The target is the transcriptional regulator HosA from Oscillospiraceae.

Target sequence: MPPYRDSDMIHMFGALMRTHDILLNRILNRYGLYKSQPFILELLERYPGITQQELADCLKVSKATIAASLKRMEKVGFVQRAPDPQDTRRNRITITELGRKASHDCRQEVEHLKDVLFSQVTPQDEELLTDLLRRMYESLNRLREEDEDTEGMRPRNHHQNPRWEEGPDM

Starting minibinder sequence: MSEIEQIIEEVAEALESGLPSVEIAFILYQLAQRVQKLIDDVEDDGGDEEELEELQFLNRFLWFLITIYFYP

Here is the predicted structure of the unmutated complex.
Amino acid sequence: MPPYRDSDMIHMFGALMRTHDILLNRILNRYGLYKSQPFILELLERYPGITQQELADCLKVSKATIAASLKRMEKVGFVQRAPDPQDTRRNRITITELGRKASHDCRQEVEHLKDVLFSQVTPQDEELLTDLLRRMYESLNRLREEDEDTEGMRPRNHHQNPRWEEGPDM
Amino acid sequence: MSEIEQIIEEVAEALESGLPSVEIAFILYQLAQRVQKLIDDVEDDGGDEEELEELQFLNRFLWFLITIYFYP
Repeated sequence: MPPYRDSDMIHMFGALMRTHDILLNRILNRYGLYKSQPFILELLERYPGITQQELADCLKVSKATIAASLKRMEKVGFVQRAPDPQDTRRNRITITELGRKASHDCRQEVEHLKDVLFSQVTPQDEELLTDLLRRMYESLNRLREEDEDTEGMRPRNHHQNPRWEEGPDM
Repeated sequence: MSEIEQIIEEVAEALESGLPSVEIAFILYQLAQRVQKLIDDVEDDGGDEEELEELQFLNRFLWFLITIYFYP
């Protein structure tokens, strides 16, 4: 029987990422949502009447990106705009009942996707995976620290002269 | 530093931050928007398919992490 490592670990990681992406997009499409829109709806539920500028600031994305998303969600009835009573040059954004229901139902399906993802994974399996990743990280981090120590010592500690000064002029 | 290398560094910083999961998810979402912008730019320029595949993988990885952190 061939060893389990005949499977390419990188291929399996790629398959996992691709399959997750397919399923996530399928869920979002069922609710008429794009990937950015659940985050916008979450903020609108938390901060009723937030302005478009404040929303862009919270998400740290461009005003144009937010405007495009809001336009699409307004067209399908998930959000609505109203002039700010204190400054009619600004619009306050609110989530509608339809938007709140779509956000809630979409969240439940994504939570289910996460449950399925871990359904065959015990807490012990999670800890083992974490430990394996930690060991790989520590190996590379030790190498990075050695490079930084060498880099930081060259100009200031002249005695750590780099190999290129010892170069092959011999 | 390339935009992709900067994004990868910011992902690592977010994951090491100790912030609440939802705040990490918002940071990862911001990074995913930057990746999407790069994807759009490459596609508009008649893009290098290898570069596009790299960006698409990064985008999928970010949205996988977002699923984990946004719905803890």

All structures and changes in binding described here are computed predictions rather than measurements.

## Design 1: Val22Lys

Val22Lys ranks about the same as the starting binder, which remains the reference. In binder helix 2, valine only grazes target Arg46, whereas lysine lies against target Glu42 and forms a salt bridge with it. The cost of desolvating and ordering a flexible charged side chain may cancel the benefit of this pairing.

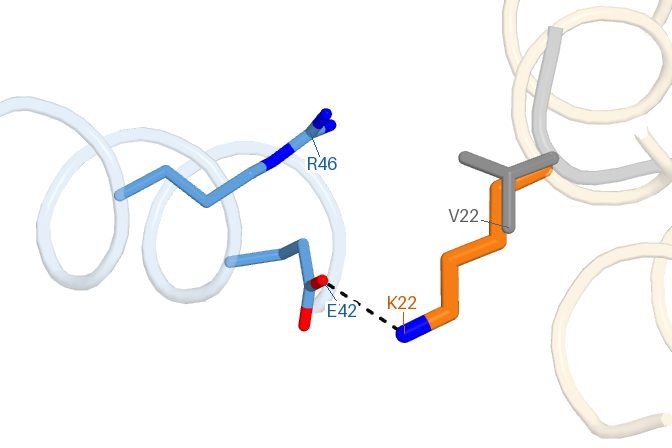
Val22Lys beside target Glu42 and Arg46, with the old side chain in gray, the new one in orange and target residues in blue. These views use one predicted model apiece and draw its polar contacts as dashes; the discussion ignores those that don't recur across predictions.

## Design 2: Trp63Asp

With Trp63Asp, predicted affinity is lower, and the mutation is dropped. The tryptophan, in binder helix 3, rests on target Leu24, Lys35 and Phe39. Aspartate loses these contacts and places a negative charge near target Asp21. Lost packing and repulsion probably both contribute, outweighing a new hydrogen bond between the backbone of binder Phe70 and target Arg107.

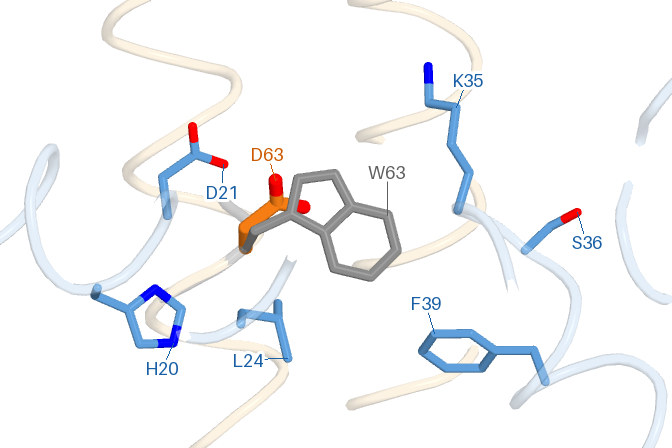
Trp63Asp among target Asp21, Leu24, Lys35 and Phe39.

## Design 3: Pro72Ser

Pro72Ser ranks better and becomes the new reference. At the binder's C-terminus, proline makes only glancing contact with target Lys114, and serine is just as loosely associated with target Arg107 and Lys114. These contacts do not explain the gain, although removing the proline ring may let the terminal loop settle more easily.

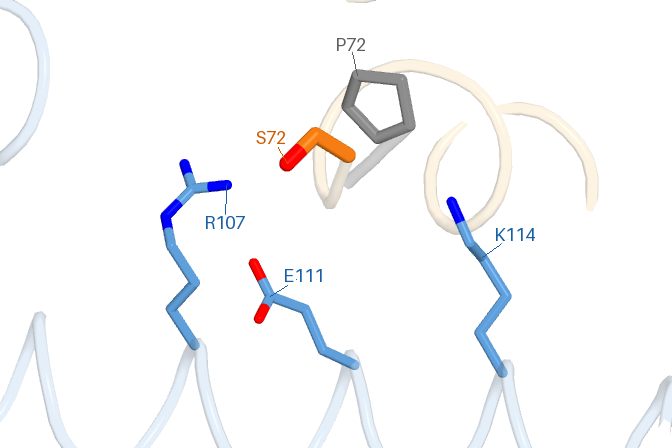
Pro72Ser near target Arg107, Glu111 and Lys114.

## Design 4: Tyr71Leu

The Tyr71Leu design is expected to be a weaker binder, so tyrosine stays. In the binder's terminal loop, tyrosine lies against target Arg107 and Val110, and its backbone hydrogen-bonds to target Lys114. Leucine keeps the packing partners and adds target Glu111, but the hydrogen bond disappears, as does the contact between binder Phe26 and target Leu59. The larger aromatic side chain may help position the loop.

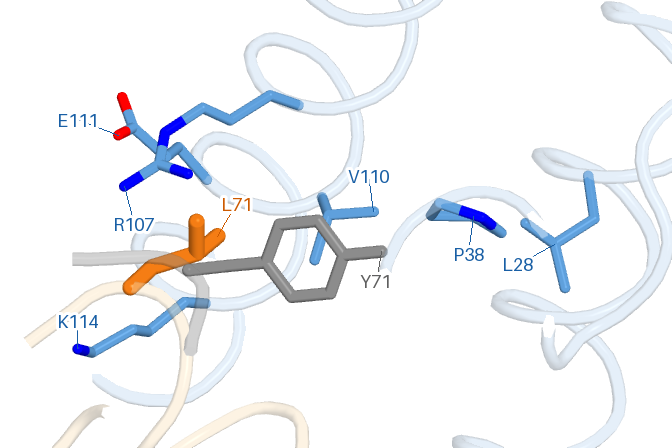
Tyr71Leu with target Arg107, Val110, Glu111 and Lys114.

## Design 5: Ile68Leu

Ile68Leu leaves predicted affinity essentially unchanged and is not kept. Both isomers, in binder helix 3, contact target Phe118 and hydrogen-bond through their backbone to target Lys114. The branching of this hydrophobic side chain appears to matter little.

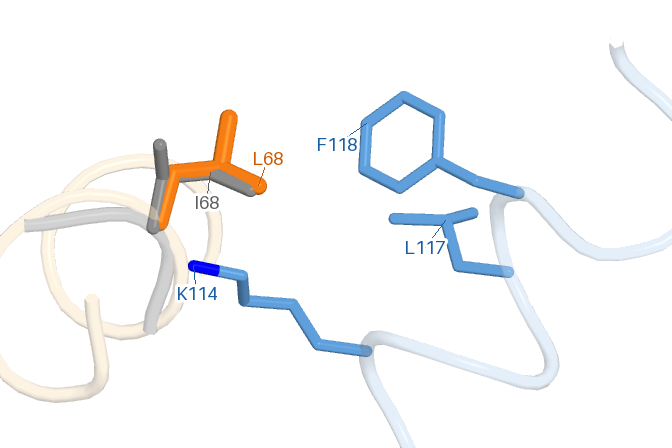
Ile68Leu beside target Lys114, Leu117 and Phe118.

## Design 6: Gln33Val

Gln33Val ranks level with the reference, which is retained. Glutamine and valine both reach from binder helix 2 to target Val61, suggesting that this contact does not depend on the amide group.

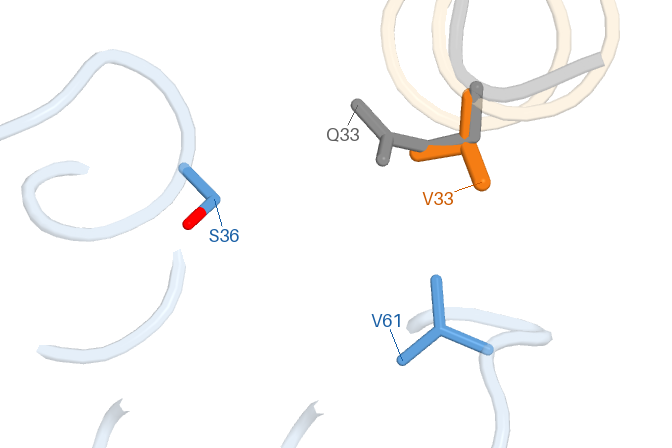
Gln33Val near target Ser36 and Val61.

## Design 7: Ile27Val

Predicted affinity is similar after Ile27Val, and isoleucine stays. Neither residue at this position in binder helix 2 makes a persistent contact with the target, so removing one methyl group presumably goes unnoticed at the interface.

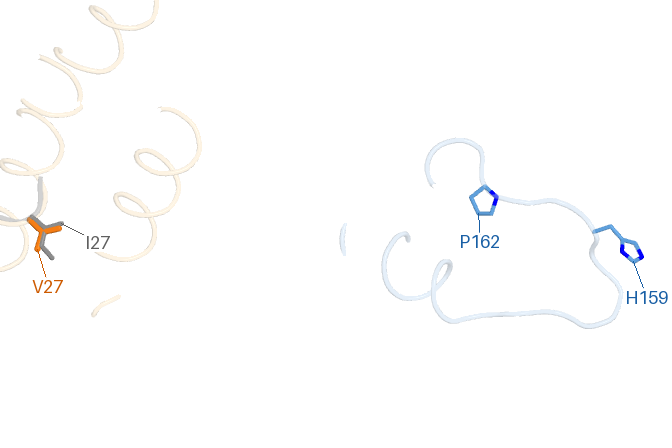
Ile27Val shown with target His159 and Pro162.

## Design 8: Phe26Arg

Phe26Arg ranks worse and is discarded. From binder helix 2, phenylalanine nestles against a hydrophobic patch formed by target Phe39, Leu43 and Leu59. Arginine gives up that packing and brings its positive charge close to target Arg46. It seems doubly unsuited to a nonpolar surface with a basic neighbor.

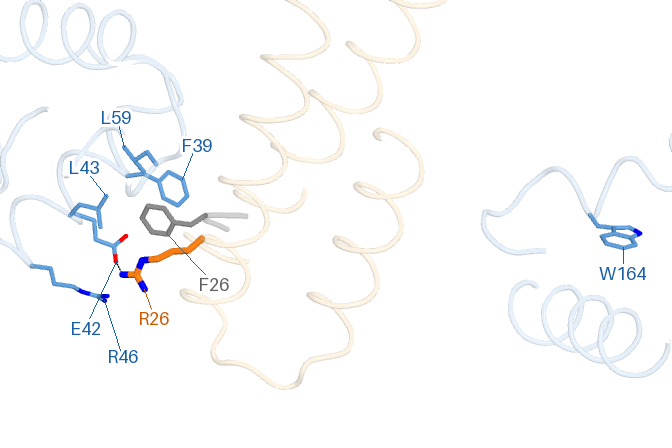
Phe26Arg among target Phe39, Leu43, Arg46 and Leu59.

## Design 9: Gln30Arg

The Gln30Arg design is expected to bind about as well as the reference and does not replace it. Both side chains, in binder helix 2, lie along target Leu59 and Lys60, and arginine adds a hydrogen bond to the backbone of target Cys58. That bond may simply replace one to water, for little net gain.

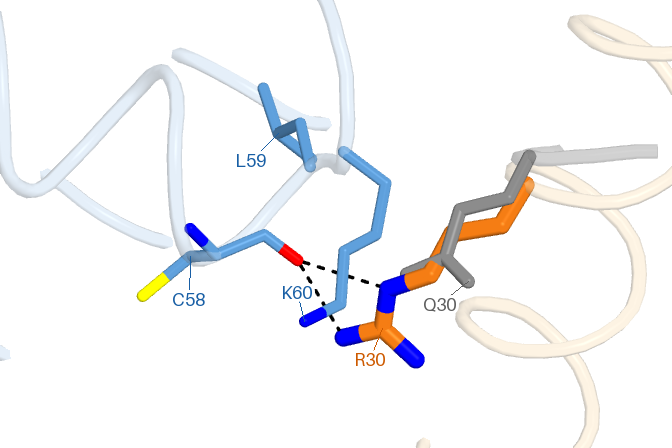
Gln30Arg beside target Cys58, Leu59 and Lys60.

## Design 10: Tyr71Met

Tyr71Met lowers predicted affinity and is not carried forward. In the binder's terminal loop, methionine still touches target Val110 but loses the contact with target Arg107 and the backbone hydrogen bond to target Lys114. Leucine also loses this bond, so hydrophobicity alone appears insufficient here. Neither mutation separates the role of the tyrosine ring from that of its hydroxyl.

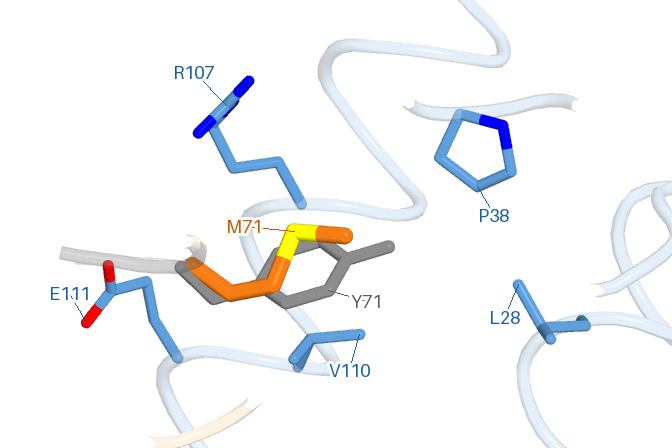
Tyr71Met with target Arg107, Val110 and Glu111.

## Design 11: Arg60Met

Arg60Met makes no clear difference to the ranking, and the reference stands. In binder helix 3, arginine contacts target Met17 and Asp21 but sits near the like charge of target Arg18. Methionine touches all of these without carrying a charge. Relief of repulsion from Arg18 may be offset by lost attraction to Asp21.

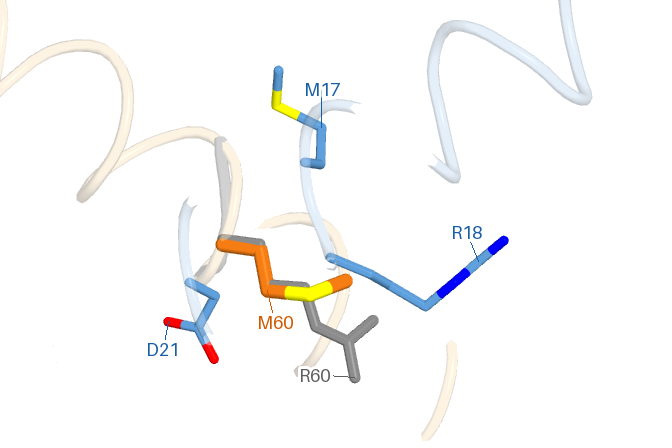
Arg60Met near target Met17, Arg18 and Asp21.

## Design 12: Tyr29Asn

The Tyr29Asn design is expected to be a stronger binder and becomes the reference, with Pro72Ser retained. Tyrosine, in binder helix 2, lies against target Ser36, Phe39 and Leu59. Asparagine no longer reaches Leu59 but keeps the other contacts and hydrogen-bonds to Ser36. Elsewhere, binder Phe57 loses touch with target Met17. A short amide well matched to the serine is plausibly worth more than the packing given up.

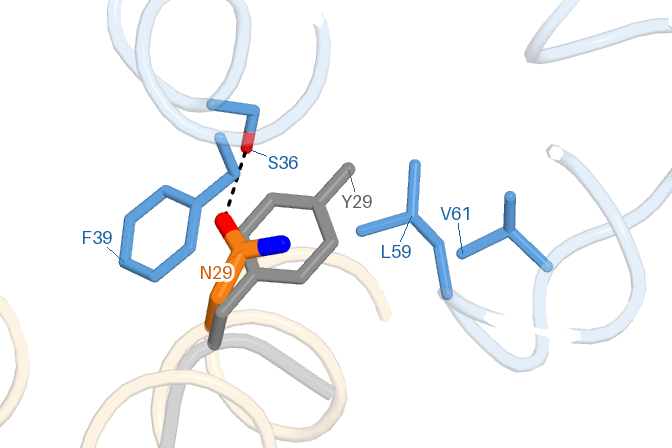
Tyr29Asn among target Ser36, Phe39, Leu59 and Val61.

## Design 13: Gln30Ser

Gln30Ser ranks alongside the new reference and is not adopted. In binder helix 2, glutamine leans on target Lys60, whereas serine hydrogen-bonds to that residue's backbone. Binder Arg60 also loses contact with target Arg18. As with Gln30Arg, an added hydrogen bond here brings no evident advantage.

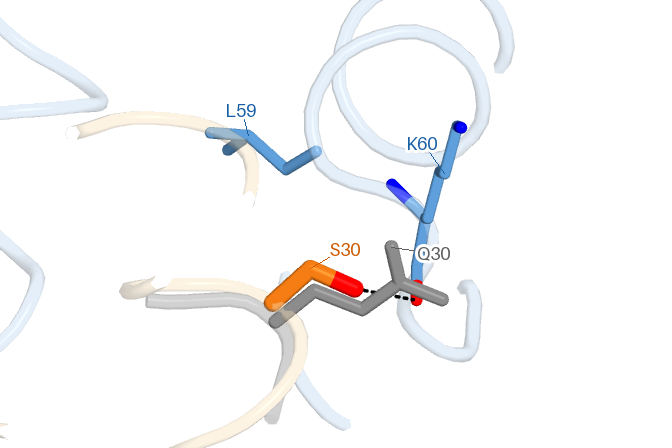
Gln30Ser beside target Leu59 and Lys60.

## Design 14: Gln33Ala

With Gln33Ala, predicted affinity holds steady, and glutamine is kept. This binder helix 2 residue now contacts target Ser36 and Val61, while alanine only brushes Val61. Binder Asn29 loses its packing against target Ser36, and binder Gln30 gains a hydrogen bond to the backbone of target Cys58. Either these changes balance or the Gln33 side chain contributes little.

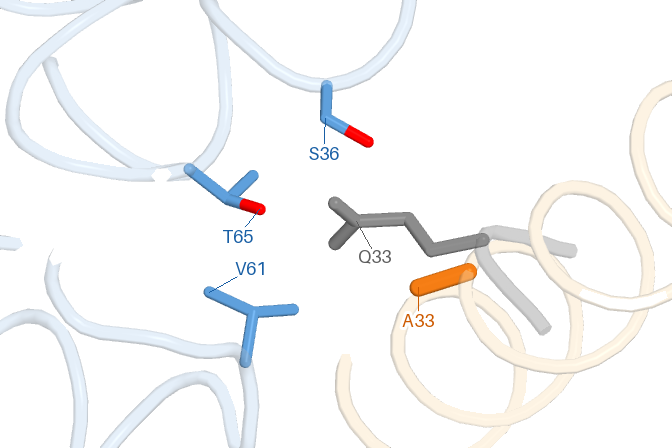
Gln33Ala near target Ser36, Val61 and Thr65.

## Design 15: Arg60Ile

The Arg60Ile design is expected to be a comparable binder, leaving the reference in place. In binder helix 3, isoleucine preserves arginine's contacts with target Met17 and Asp21 but not Arg18. Binder Phe57 regains target Met17, while binder Phe64 loses target Leu16. Together with Arg60Met, this suggests that the charge is dispensable.

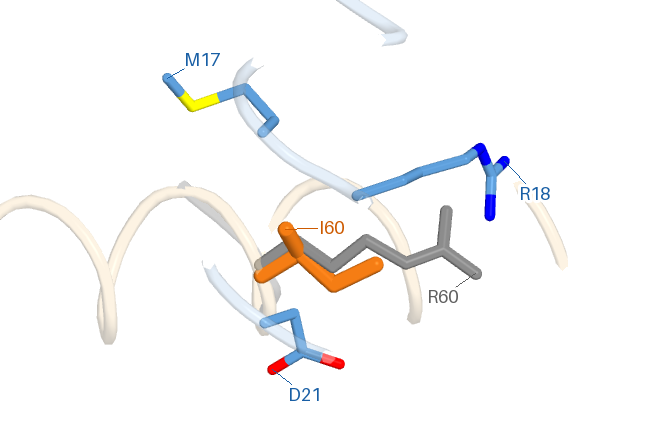
Arg60Ile with target Met17, Arg18 and Asp21.

## Design 16: Glu13Ile

Glu13Ile ranks about the same and is not kept. Neither side chain, in binder helix 1, engages the target consistently, which fits the neutral result. Contact between binder Phe57 and target Met17 returns, again without apparent benefit.

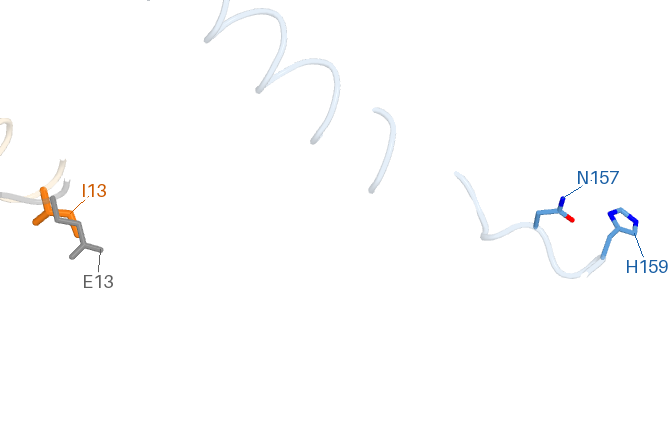
Glu13Ile shown with target Asn157 and His159.

## Final design

The best design carries Tyr29Asn and Pro72Ser. It ranks far better than the starting binder, and its interface is predicted with confidence.

Final sequence: MSEIEQIIEEVAEALESGLPSVEIAFILNQLAQRVQKLIDDVEDDGGDEEELEELQFLNRFLWFLITIYFYS

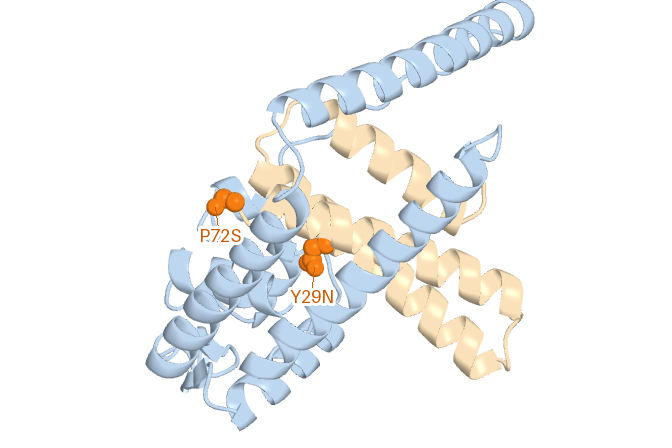
The final complex, with the target in pale blue, the binder in pale orange and the side chains from Tyr29Asn and Pro72Ser as orange spheres.

The predictions favor a largely aromatic face on binder helices 2 and 3. Binder Ala25, Phe26, Trp63, Ile66 and Phe70 gather around target Phe39, and the mutations support large nonpolar side chains at 26 and 63, although only charged replacements are tested. Binder Phe57, Phe61 and Phe64 cover target Phe13, Leu16, Met17 and Leu117, and binder Thr67 hydrogen-bonds to target His20. The importance of these residues is inferred from the modelled structure alone.

Elsewhere on the binder, the predictions favor a short polar asparagine at 29 to pair with target Ser36, isoleucine or leucine at 68 against target Phe118, tyrosine at 71 against target Arg107 and Val110, and serine over proline at 72. Binder positions 13, 22, 27, 30, 33 and 60 tolerate the substitutions tried without improving, even when a salt bridge or hydrogen bond is added. The changes to avoid are leucine or methionine in place of binder Tyr71, and trading an interface aromatic for a charge that faces a like charge, as near target Asp21 and Arg46.